Scientist: The surface this nanobody covers is a group of strands, with loops and a short helical stretch at its edges, on a TY-Chap N-terminal domain-containing protein from Actinomycetes.

The target sequence is: MDWEHFITALAEELAKLPAGALVVISEPGEGKQSRYVQFAQSSGELVGYVVYNGFLDERVRATPRGEEAIMDAGWNPPRGPHDNWWQSLGWPATSKQYRDLARAIVIALRDGYGIDDISHWRYQAWNERSGEPIELRGLGLRPR

The starting nanobody is: EVQLVESGGGLVQAGGSLRLSCVASGIFSGRLNMAWYRQPPGNERDWVATIGPFGTAYADSVKGRFTVSRDNAKNTLYLQMNSLEPEDTATYYCWDSYRKIWGQGTLVTVSS

This is the structural model for those sequences.
């Protein structure tokens, strides 16, 4: 799966998320070596997150140059209740806004972390209130 | 509605240990980021530790002394606090990053 395909797929899935949806897209491993992105859809906004170095083993951290790329893509560093790099969209958002957020995710992974392939990454998605799983059938990744 | 309830605070001598618990009500998953914060008397809330889906992070002031962990079967977040110092005296709060909810807090007092 190339990056442009992933941007399109992610943007389409994000646009369909119901209020209360939580999403984690991650490397298949566990522990501090697994890099990840997260999304939280509330009634008023969609917040995206990119893992911050503090959660990661030194070997998989973004370099200072990588962190600059993350910031330049519009990601805010952790502050207050936000534990990772974050940015948000007002909800409902436009198709362009969803695509721009998906592109910012890709810039963070590709240019920030130096990741060149996410085809083996997995996702978890669920509703925070019911606990029921949400299927992201168009994402092109397997569930965890 | 999900609620967070902290317990385990109390009075302890410097060098001692305490284990705090935070029980979440309702349907809860260990896939959420959860955190401990503390508020020293007369000060702002300071971040202490966060547990995410795959790892943990700690404030510099507590690294090596505090350990955050989670028991998903019990919907419970823990903070093991060792080698306590008087500067650790604070009300400790549990925080759910996704739901943006705080617990009520539990007071920890470390005497010299």
């Amino acid at each position: 799966m190339d990056w442009e395909h992933f941007i399109t797929a992610l943007a389409e899935e994000l646009a369909k998320l119901p209020a209360g949806a939580l999403v984690v897209i991650s490397e298949p491993g566990e522990g501090k070596q697994s890099r990840y992105v997260q999304f939280a859809q509330s009634s008023g906004e969609l917040v995206g997150y990119v893992v911050y170095n503090g959660f990661l083993d030194e070997r998989v951290r973004a370099t200072p140059r990588g962190e600059e790329a993350i910031m330049d893509a519009g990601w805010n560093p952790p502050r207050g209740p936000h534990d990772n790099w974050w940015q948000s969209l007002g909800w409902p958002a436009t198709s362009k806004q969803y695509r721009d957020l998906a592109r910012a995710i890709v810039i963070a992974l590709r240019d920030g972390y130096g990741i060149d392939d996410i085809s083996h990454w997995r996702y978890q998605a669920w509703n925070e209130r019911s606990g029921e799983p949400i299927e992201l059938r168009g994402l092109g990744l397997r569930p965890r | 509605e999900v609620q967070l309830v902290e317990s385990g605070g109390g009075l302890v001598q410097a060098g001692g240990s305490l284990r705090l618990s935070c029980v979440a009500s309702g349907i809860f998953s260990g896939r959420l980021n959860m955190a401990w914060y503390r508020q020293p008397p007369g000060n702002e809330r300071d971040w202490v530790a966060t547990i995410g889906p795959f790892g943990t992070a700690y404030a510099d002031s507590v690294k090596g002394r505090f350990t955050v962990s989670r028991d998903n079967a019990k919907n419970t977040l823990y903070l093991q606090m060792n080698s306590l110092e008087p500067e650790d005296t604070a009300t400790y709060y549990c925080w759910d990053s996704y739901r943006k909810i705080w617990g009520q807090g539990t007071l920890v007092t470390v005497s010299s």

How do they meet?

Colleague: All the structures and outcomes we discuss are computed, not measured. Numbering is sequential along each chain, without an antibody scheme. The binder's CDR1 lies by target Leu22, Trp126 and Ser130, CDR2 covers target Tyr36 and Phe55, and CDR3 forms salt bridges with target Glu45 and Glu128. Each variant is built on, and compared with, the best design so far, the template.

Scientist: What happens with Leu32 to Val in CDR1, plus Phe54 to Asp and Gly55 to Asn in CDR2?

Colleague: A predicted loss, with no reliable pose. In the template, Leu32 rests on target Leu22, and Phe54 lies against target Ser26, Gly31, Ser34, Tyr36 and Arg144. A small, charged aspartate probably replaces that ring poorly, though the changes aren't separated.

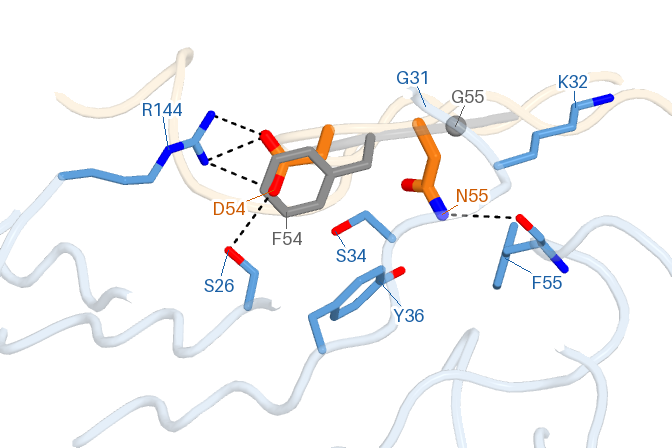
Phe54 to Asp and Gly55 to Asn, with old side chains gray, new ones orange, and target residues including Tyr36 and Arg144 blue. Throughout, dashed lines are the polar contacts of just the one model drawn; only those that persist from model to model count as bonds in the text.

Scientist: And Asn33 to Tyr alone, in CDR1?

Colleague: It comes out behind in the prediction, without a dependable placement. Binder Asn33 only grazes target Gln38, Asp83 and Asn84, but there may be too little room for a ring.

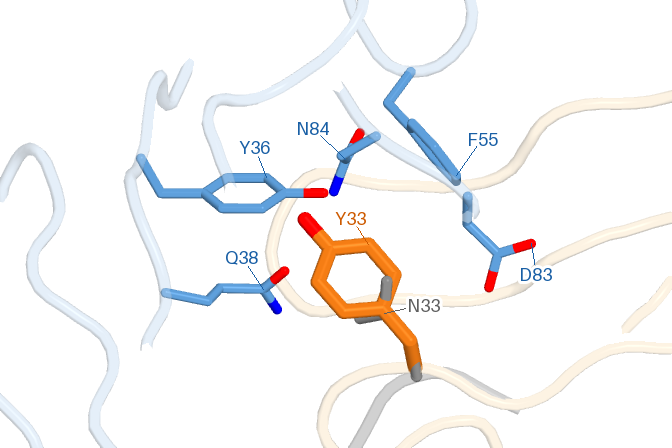
Asn33 to Tyr, overlaid on the template's pose, near target Gln38, Asp83 and Asn84.

Scientist: What about Ile27 to His, Phe54 to Leu and Tyr98 to Asp, one in each CDR?

Colleague: That is a predicted loss, and the pose is uncertain. Besides the binder's Phe54 ring, it replaces Ile27, which meets target Ser130, and Tyr98, which covers target Leu22 and Ala40. Giving up so much nonpolar surface could be the cost.

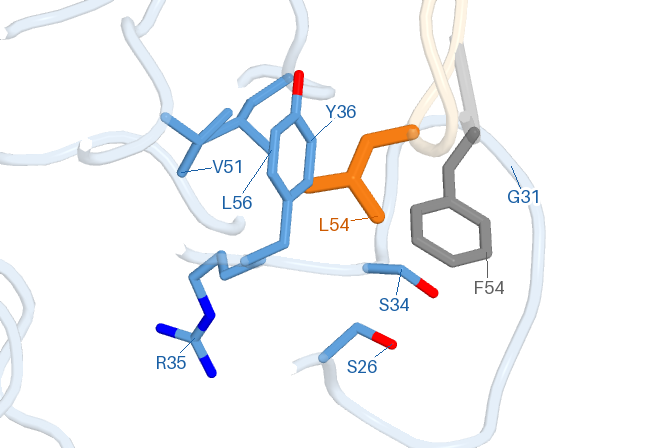
Phe54 to Leu, overlaid on the template's pose, near target Ser26, Ser34 and Tyr36.

Scientist: Suppose we take Gly52 to Asn in CDR2, with Ser97 to Asn and Arg99 to Lys in CDR3?

Colleague: The variant falls behind in the prediction and cannot be placed reliably. The template's Gly52 brushes target Phe55, its Ser97 hydrogen-bonds to target Asp83, and its Arg99 pairs with target Glu128. Even similar side chains differ in reach, which may disturb such bonds.

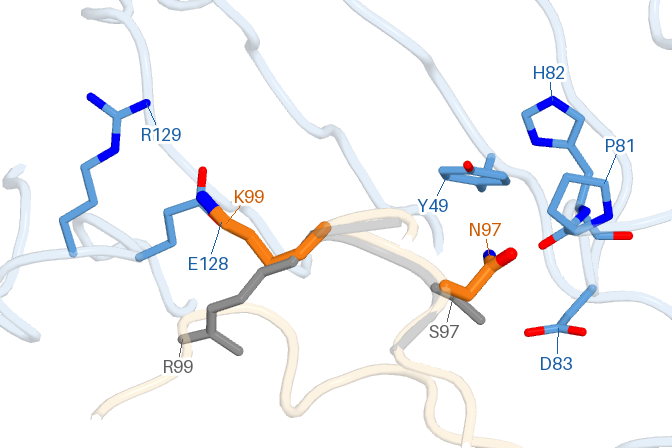
Arg99 to Lys and Ser97 to Asn, overlaid on the template's pose, near target Asp83 and Glu128.

Scientist: How do Arg31 to Ser, Asn33 to His and Phe54 to Trp fare?

Colleague: They give a predicted loss, with no clear pose. Serine probably cannot match the way Arg31, in CDR1, leans on target Trp126, while the two larger side chains may crowd the interface. The starting design remains the template.

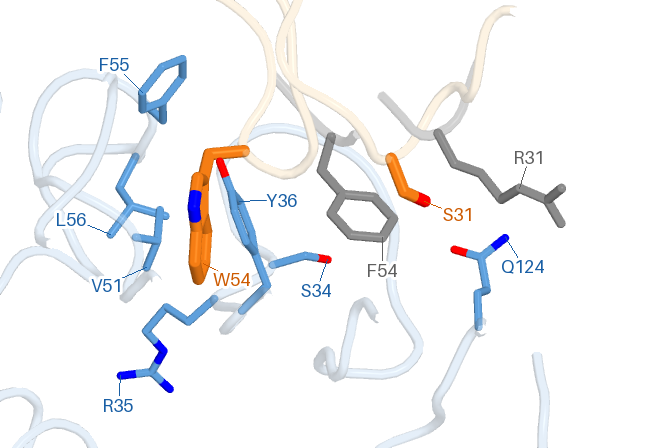
Phe54 to Trp and Arg31 to Ser, overlaid on the template's pose, with target Tyr36, Phe55 and Gln124.

Scientist: And Phe28 to Lys, in CDR1?

Colleague: A large predicted gain, so this becomes the template. Binder Phe28 has no lasting contact. Lys28 makes backbone hydrogen bonds with target Trp126 and Glu128 and nestles against target Glu128 and Gly131. Binder Arg31 leaves target Trp126 to bond with target Glu30 and Gln124, although this puts it near the target's positive Arg144. Since the lysine bonds through its backbone, I infer that the change helps the loop settle along the target strand.

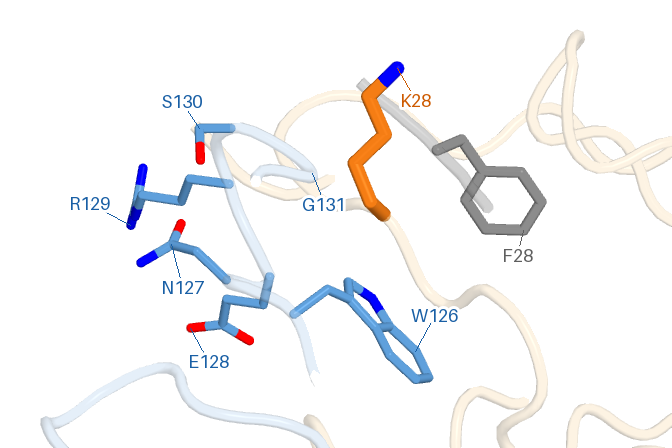
Phe28 to Lys beside target Trp126 through Gly131.

Scientist: Within CDR1, what about Ile27 to Asn, Lys28 to Ser and Leu32 to Thr?

Colleague: They come out behind in the prediction. Binder position 27 touches only lightly either way, and Ser28 lacks the lysine's backbone bonds. Binder Leu32 fits against target Leu22, Gln38 and Trp126, whereas the shorter, polar threonine just skims Leu22. Either loss could matter.

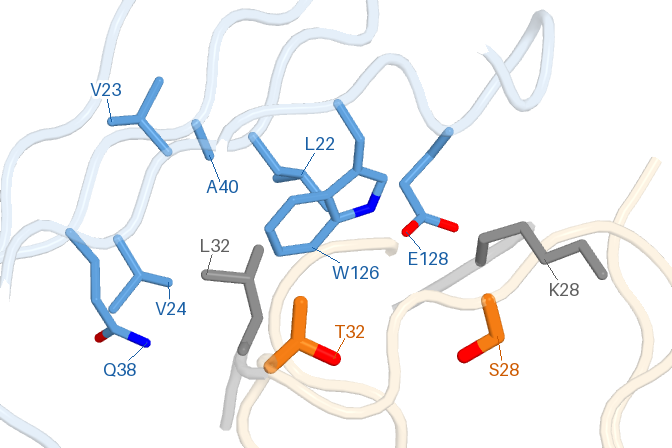
Lys28 to Ser and Leu32 to Thr, with target Leu22, Gln38, Trp126 and Glu128.

Scientist: What follows from Ser29 to Gly, Ala57 to Leu and Tyr98 to Glu?

Colleague: A predicted gain, and all three enter the template. In CDR1, Ser29 hardly meets the target, but Gly29 and Gly30 both make backbone bonds to target Trp126, as Lys28 gives up its own and some packing. Binder Arg31 gains a salt bridge with target Glu128. In CDR2, leucine extends alanine's contact with target Phe55 to target Gly54. Binder Glu98 loses the tyrosine's packing and its bond to target Gln41, so it may simply be tolerated.

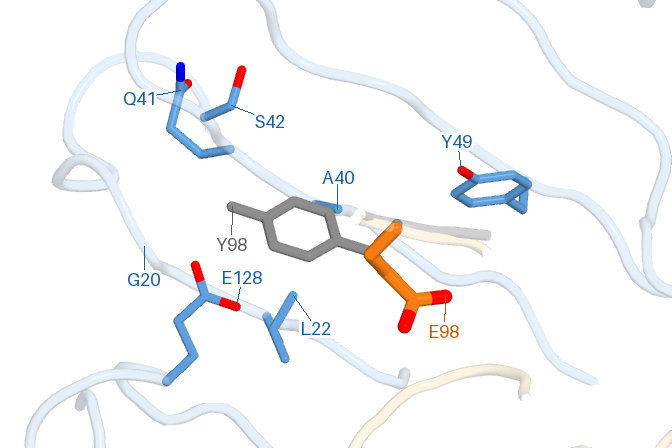
Tyr98 to Glu near target Leu22, Ala40, Gln41 and Tyr49.

Scientist: And Gly30 to Asn, Asn33 to Val and Leu57 to Val?

Colleague: That variant lands far behind in the prediction, without a trustworthy pose. Valine cannot reproduce a side-chain hydrogen bond like the one from binder Asn33 to target Gln38. The binder's Gly30 bond to target Trp126 and its Leu57 packing may suffer too.

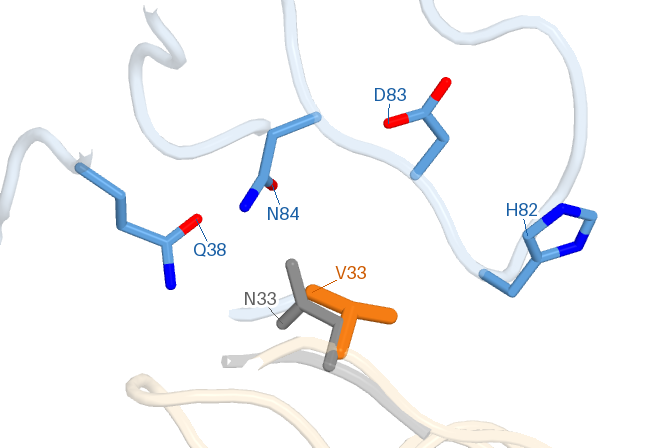
Asn33 to Val, overlaid on the template's pose, near target Gln38 and Asp83.

Scientist: What of Lys28 to Leu, Gly30 to Glu and Leu57 to Gln?

Colleague: A large predicted loss, which the contacts hardly explain. Binder Leu28 keeps the lysine's contacts, and its neighbor Glu30 retains the backbone bond to target Trp126 while adding packing. The more polar Gln57 holds target Phe55 but loses target Gly54.

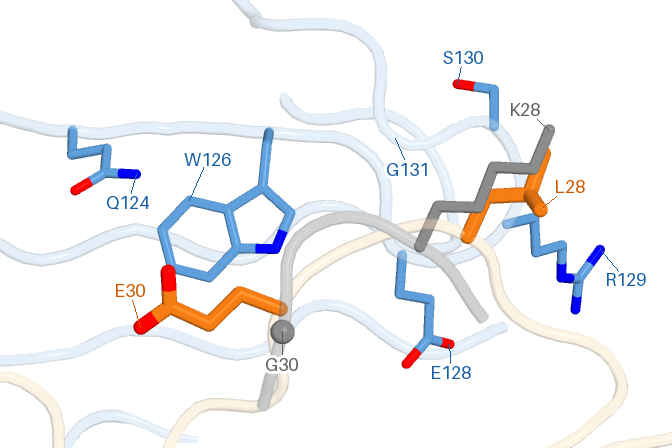
Lys28 to Leu and Gly30 to Glu, with target Trp126, Glu128 and Ser130.

Scientist: How about Leu57 to Tyr by itself?

Colleague: The prediction puts it far behind, with no settled placement. Leucine fits against the target's helical Gly54 and Phe55, where a long, rigid ring is probably too bulky.

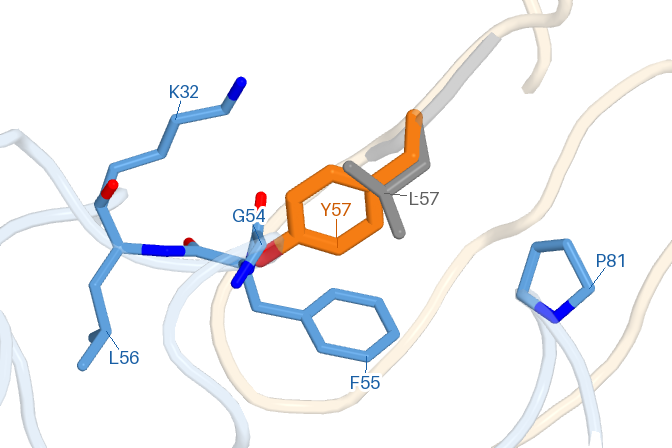
Leu57 to Tyr, overlaid on the template's pose, near target Gly54 and Phe55.

Scientist: In CDR2, what do Thr50 to Ile, Gly52 to Met and Pro53 to Met do?

Colleague: They bring a large predicted loss. Binder Ile50 and Met52 both meet target Phe55, but threonine's bond to the target's Pro81 backbone disappears. Binder Met53 trades proline's seat on target Tyr36 and Gln38 for target Trp126. Despite some new contacts elsewhere, extra bulk and lost rigidity may reshape the loop unfavorably.

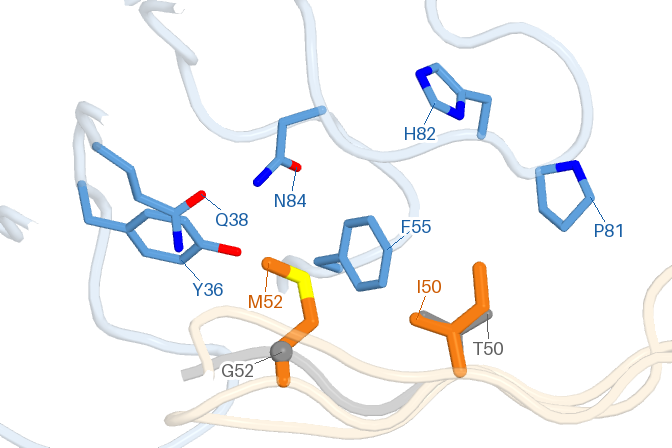
Thr50 to Ile and Gly52 to Met, with target Phe55, Pro81 and His82.

Scientist: And Gly30 to Pro, Gly52 to Ala and Arg99 to Leu?

Colleague: This variant comes out ahead in the prediction and becomes the template. Binder Pro30 keeps the backbone bond to target Trp126 and now rests against it, while Ala52 firms up glycine's faint contact with target Phe55. Binder Lys28 and Gly29 gain backbone pairing with target Arg129 and Glu128, and binder Glu98 bonds to target Tyr49. Proline may steady CDR1, but no change is isolated. The set prevails even though Leu99 forfeits the salt bridge with target Glu128 and binder Leu32 leaves target Gln38.

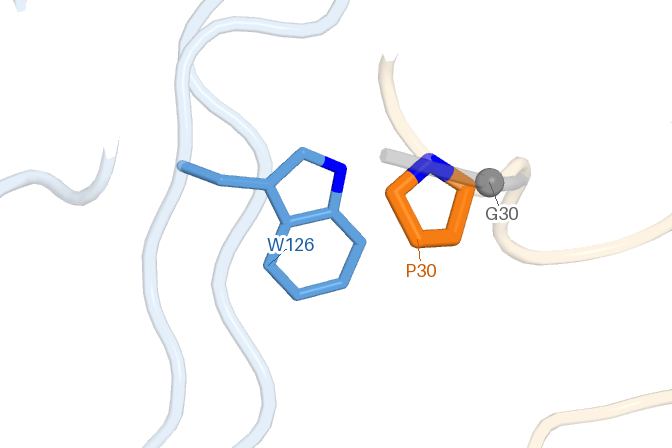
Gly30 to Pro beside target Trp126.

Scientist: What happens with Pro30 to Ile, Pro53 to Met and Phe54 to Ser?

Colleague: The predicted loss is large. Binder Ile30 preserves proline's contacts, so suspicion falls on CDR2. There Met53 loses target Val24 and Gln38. Ser54 bonds to the target's Phe55 backbone, but of the ring's many partners keeps only target Tyr36.

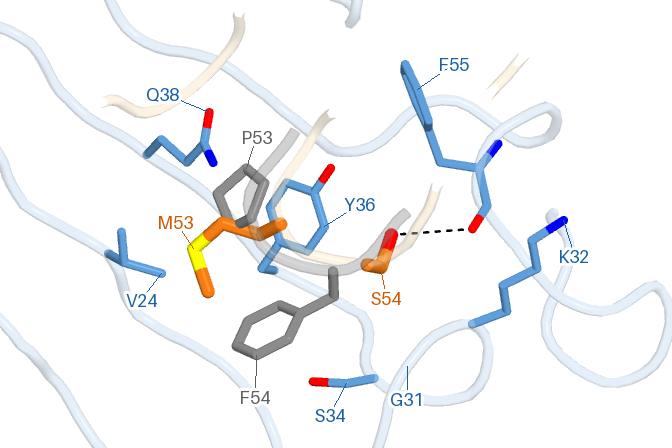
Phe54 to Ser and Pro53 to Met, with target Val24, Ser34, Tyr36 and Gln38.

Scientist: And Gly26 to Glu, Gly29 to Val and Pro53 to Thr?

Colleague: Far behind in the prediction. In CDR1, Glu26 swaps a backbone bond to target Arg129 for a salt bridge, and in CDR2, Thr53 replaces packing on target Gln38 with a hydrogen bond. But binder positions 28 and 29 lose their backbone pairing, and Pro30 its packing against target Trp126. Branched valine may resist the shape glycine adopts.

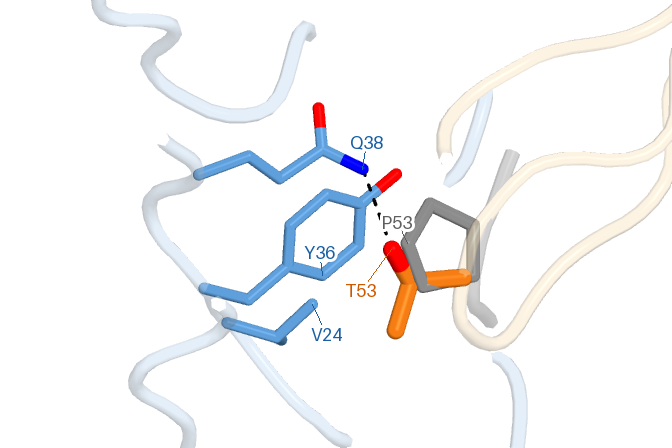
Pro53 to Thr near target Val24, Tyr36 and Gln38.

Scientist: What about Gly29 to Asp alone?

Colleague: A large predicted loss, with the pose unresolved. The template's Gly29 pairs with the backbone of target Glu128. Aspartate may strain the loop, repel that glutamate, or both.

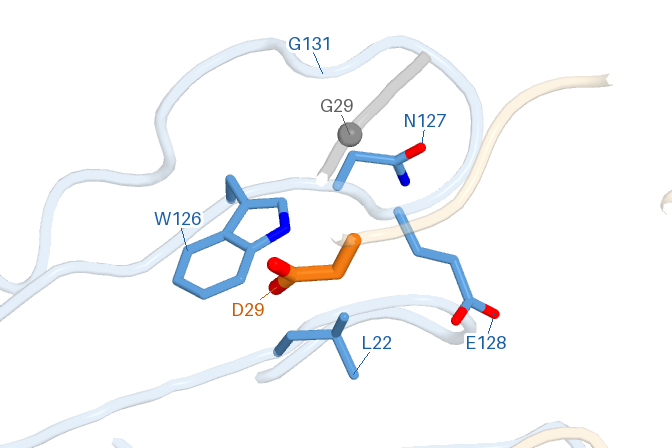
Gly29 to Asp, overlaid on the template's pose, near target Trp126 and Glu128.

Scientist: Which design is best overall?

Colleague: The one carrying Phe28 to Lys, Ser29 to Gly, Gly30 to Pro, Gly52 to Ala, Ala57 to Leu, Tyr98 to Glu and Arg99 to Leu. It comes out far ahead of the start in the prediction, with a confidently modelled interface.

Its sequence is: EVQLVESGGGLVQAGGSLRLSCVASGIKGPRLNMAWYRQPPGNERDWVATIAPFGTLYADSVKGRFTVSRDNAKNTLYLQMNSLEPEDTATYYCWDSELKIWGQGTLVTVSS

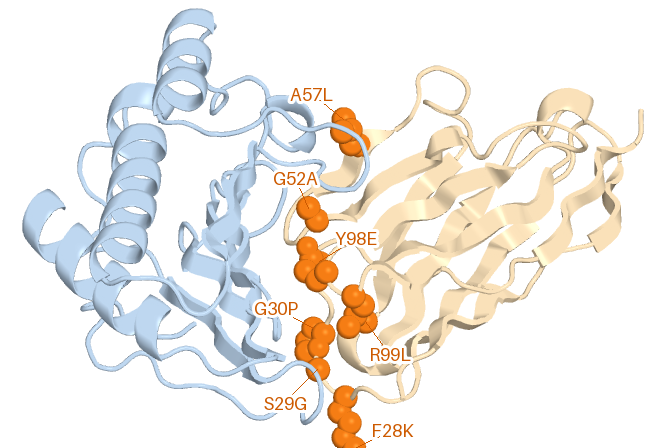
The whole final complex, target pale blue and binder pale orange, with side chains that differ from the start as orange spheres.

Scientist: So what does this target want from a binder?

Colleague: The predictions favor a CDR1 whose backbone bonds along target Trp126 to Arg129, with lysine at 28, glycine at 29 and proline at 30. Binder Leu32 covers target Leu22 and Trp126, and the small, polar Asn33 bonds to target Gln38.

In CDR2 they favor Pro53 and Phe54 around target Tyr36, with modest side chains, Thr50, Ala52 and Leu57, on target Phe55. Binder Arg31, Glu98 and Lys100 supply polar partners for target Glu128, Tyr49 and Glu45, respectively.

Much of this rests on grouped changes, including the case for keeping the binder's Pro53 and Phe54. The clearest things to avoid, each isolated in the predictions, are phenylalanine at binder position 28, aspartate at 29, and tyrosine at 33 or 57.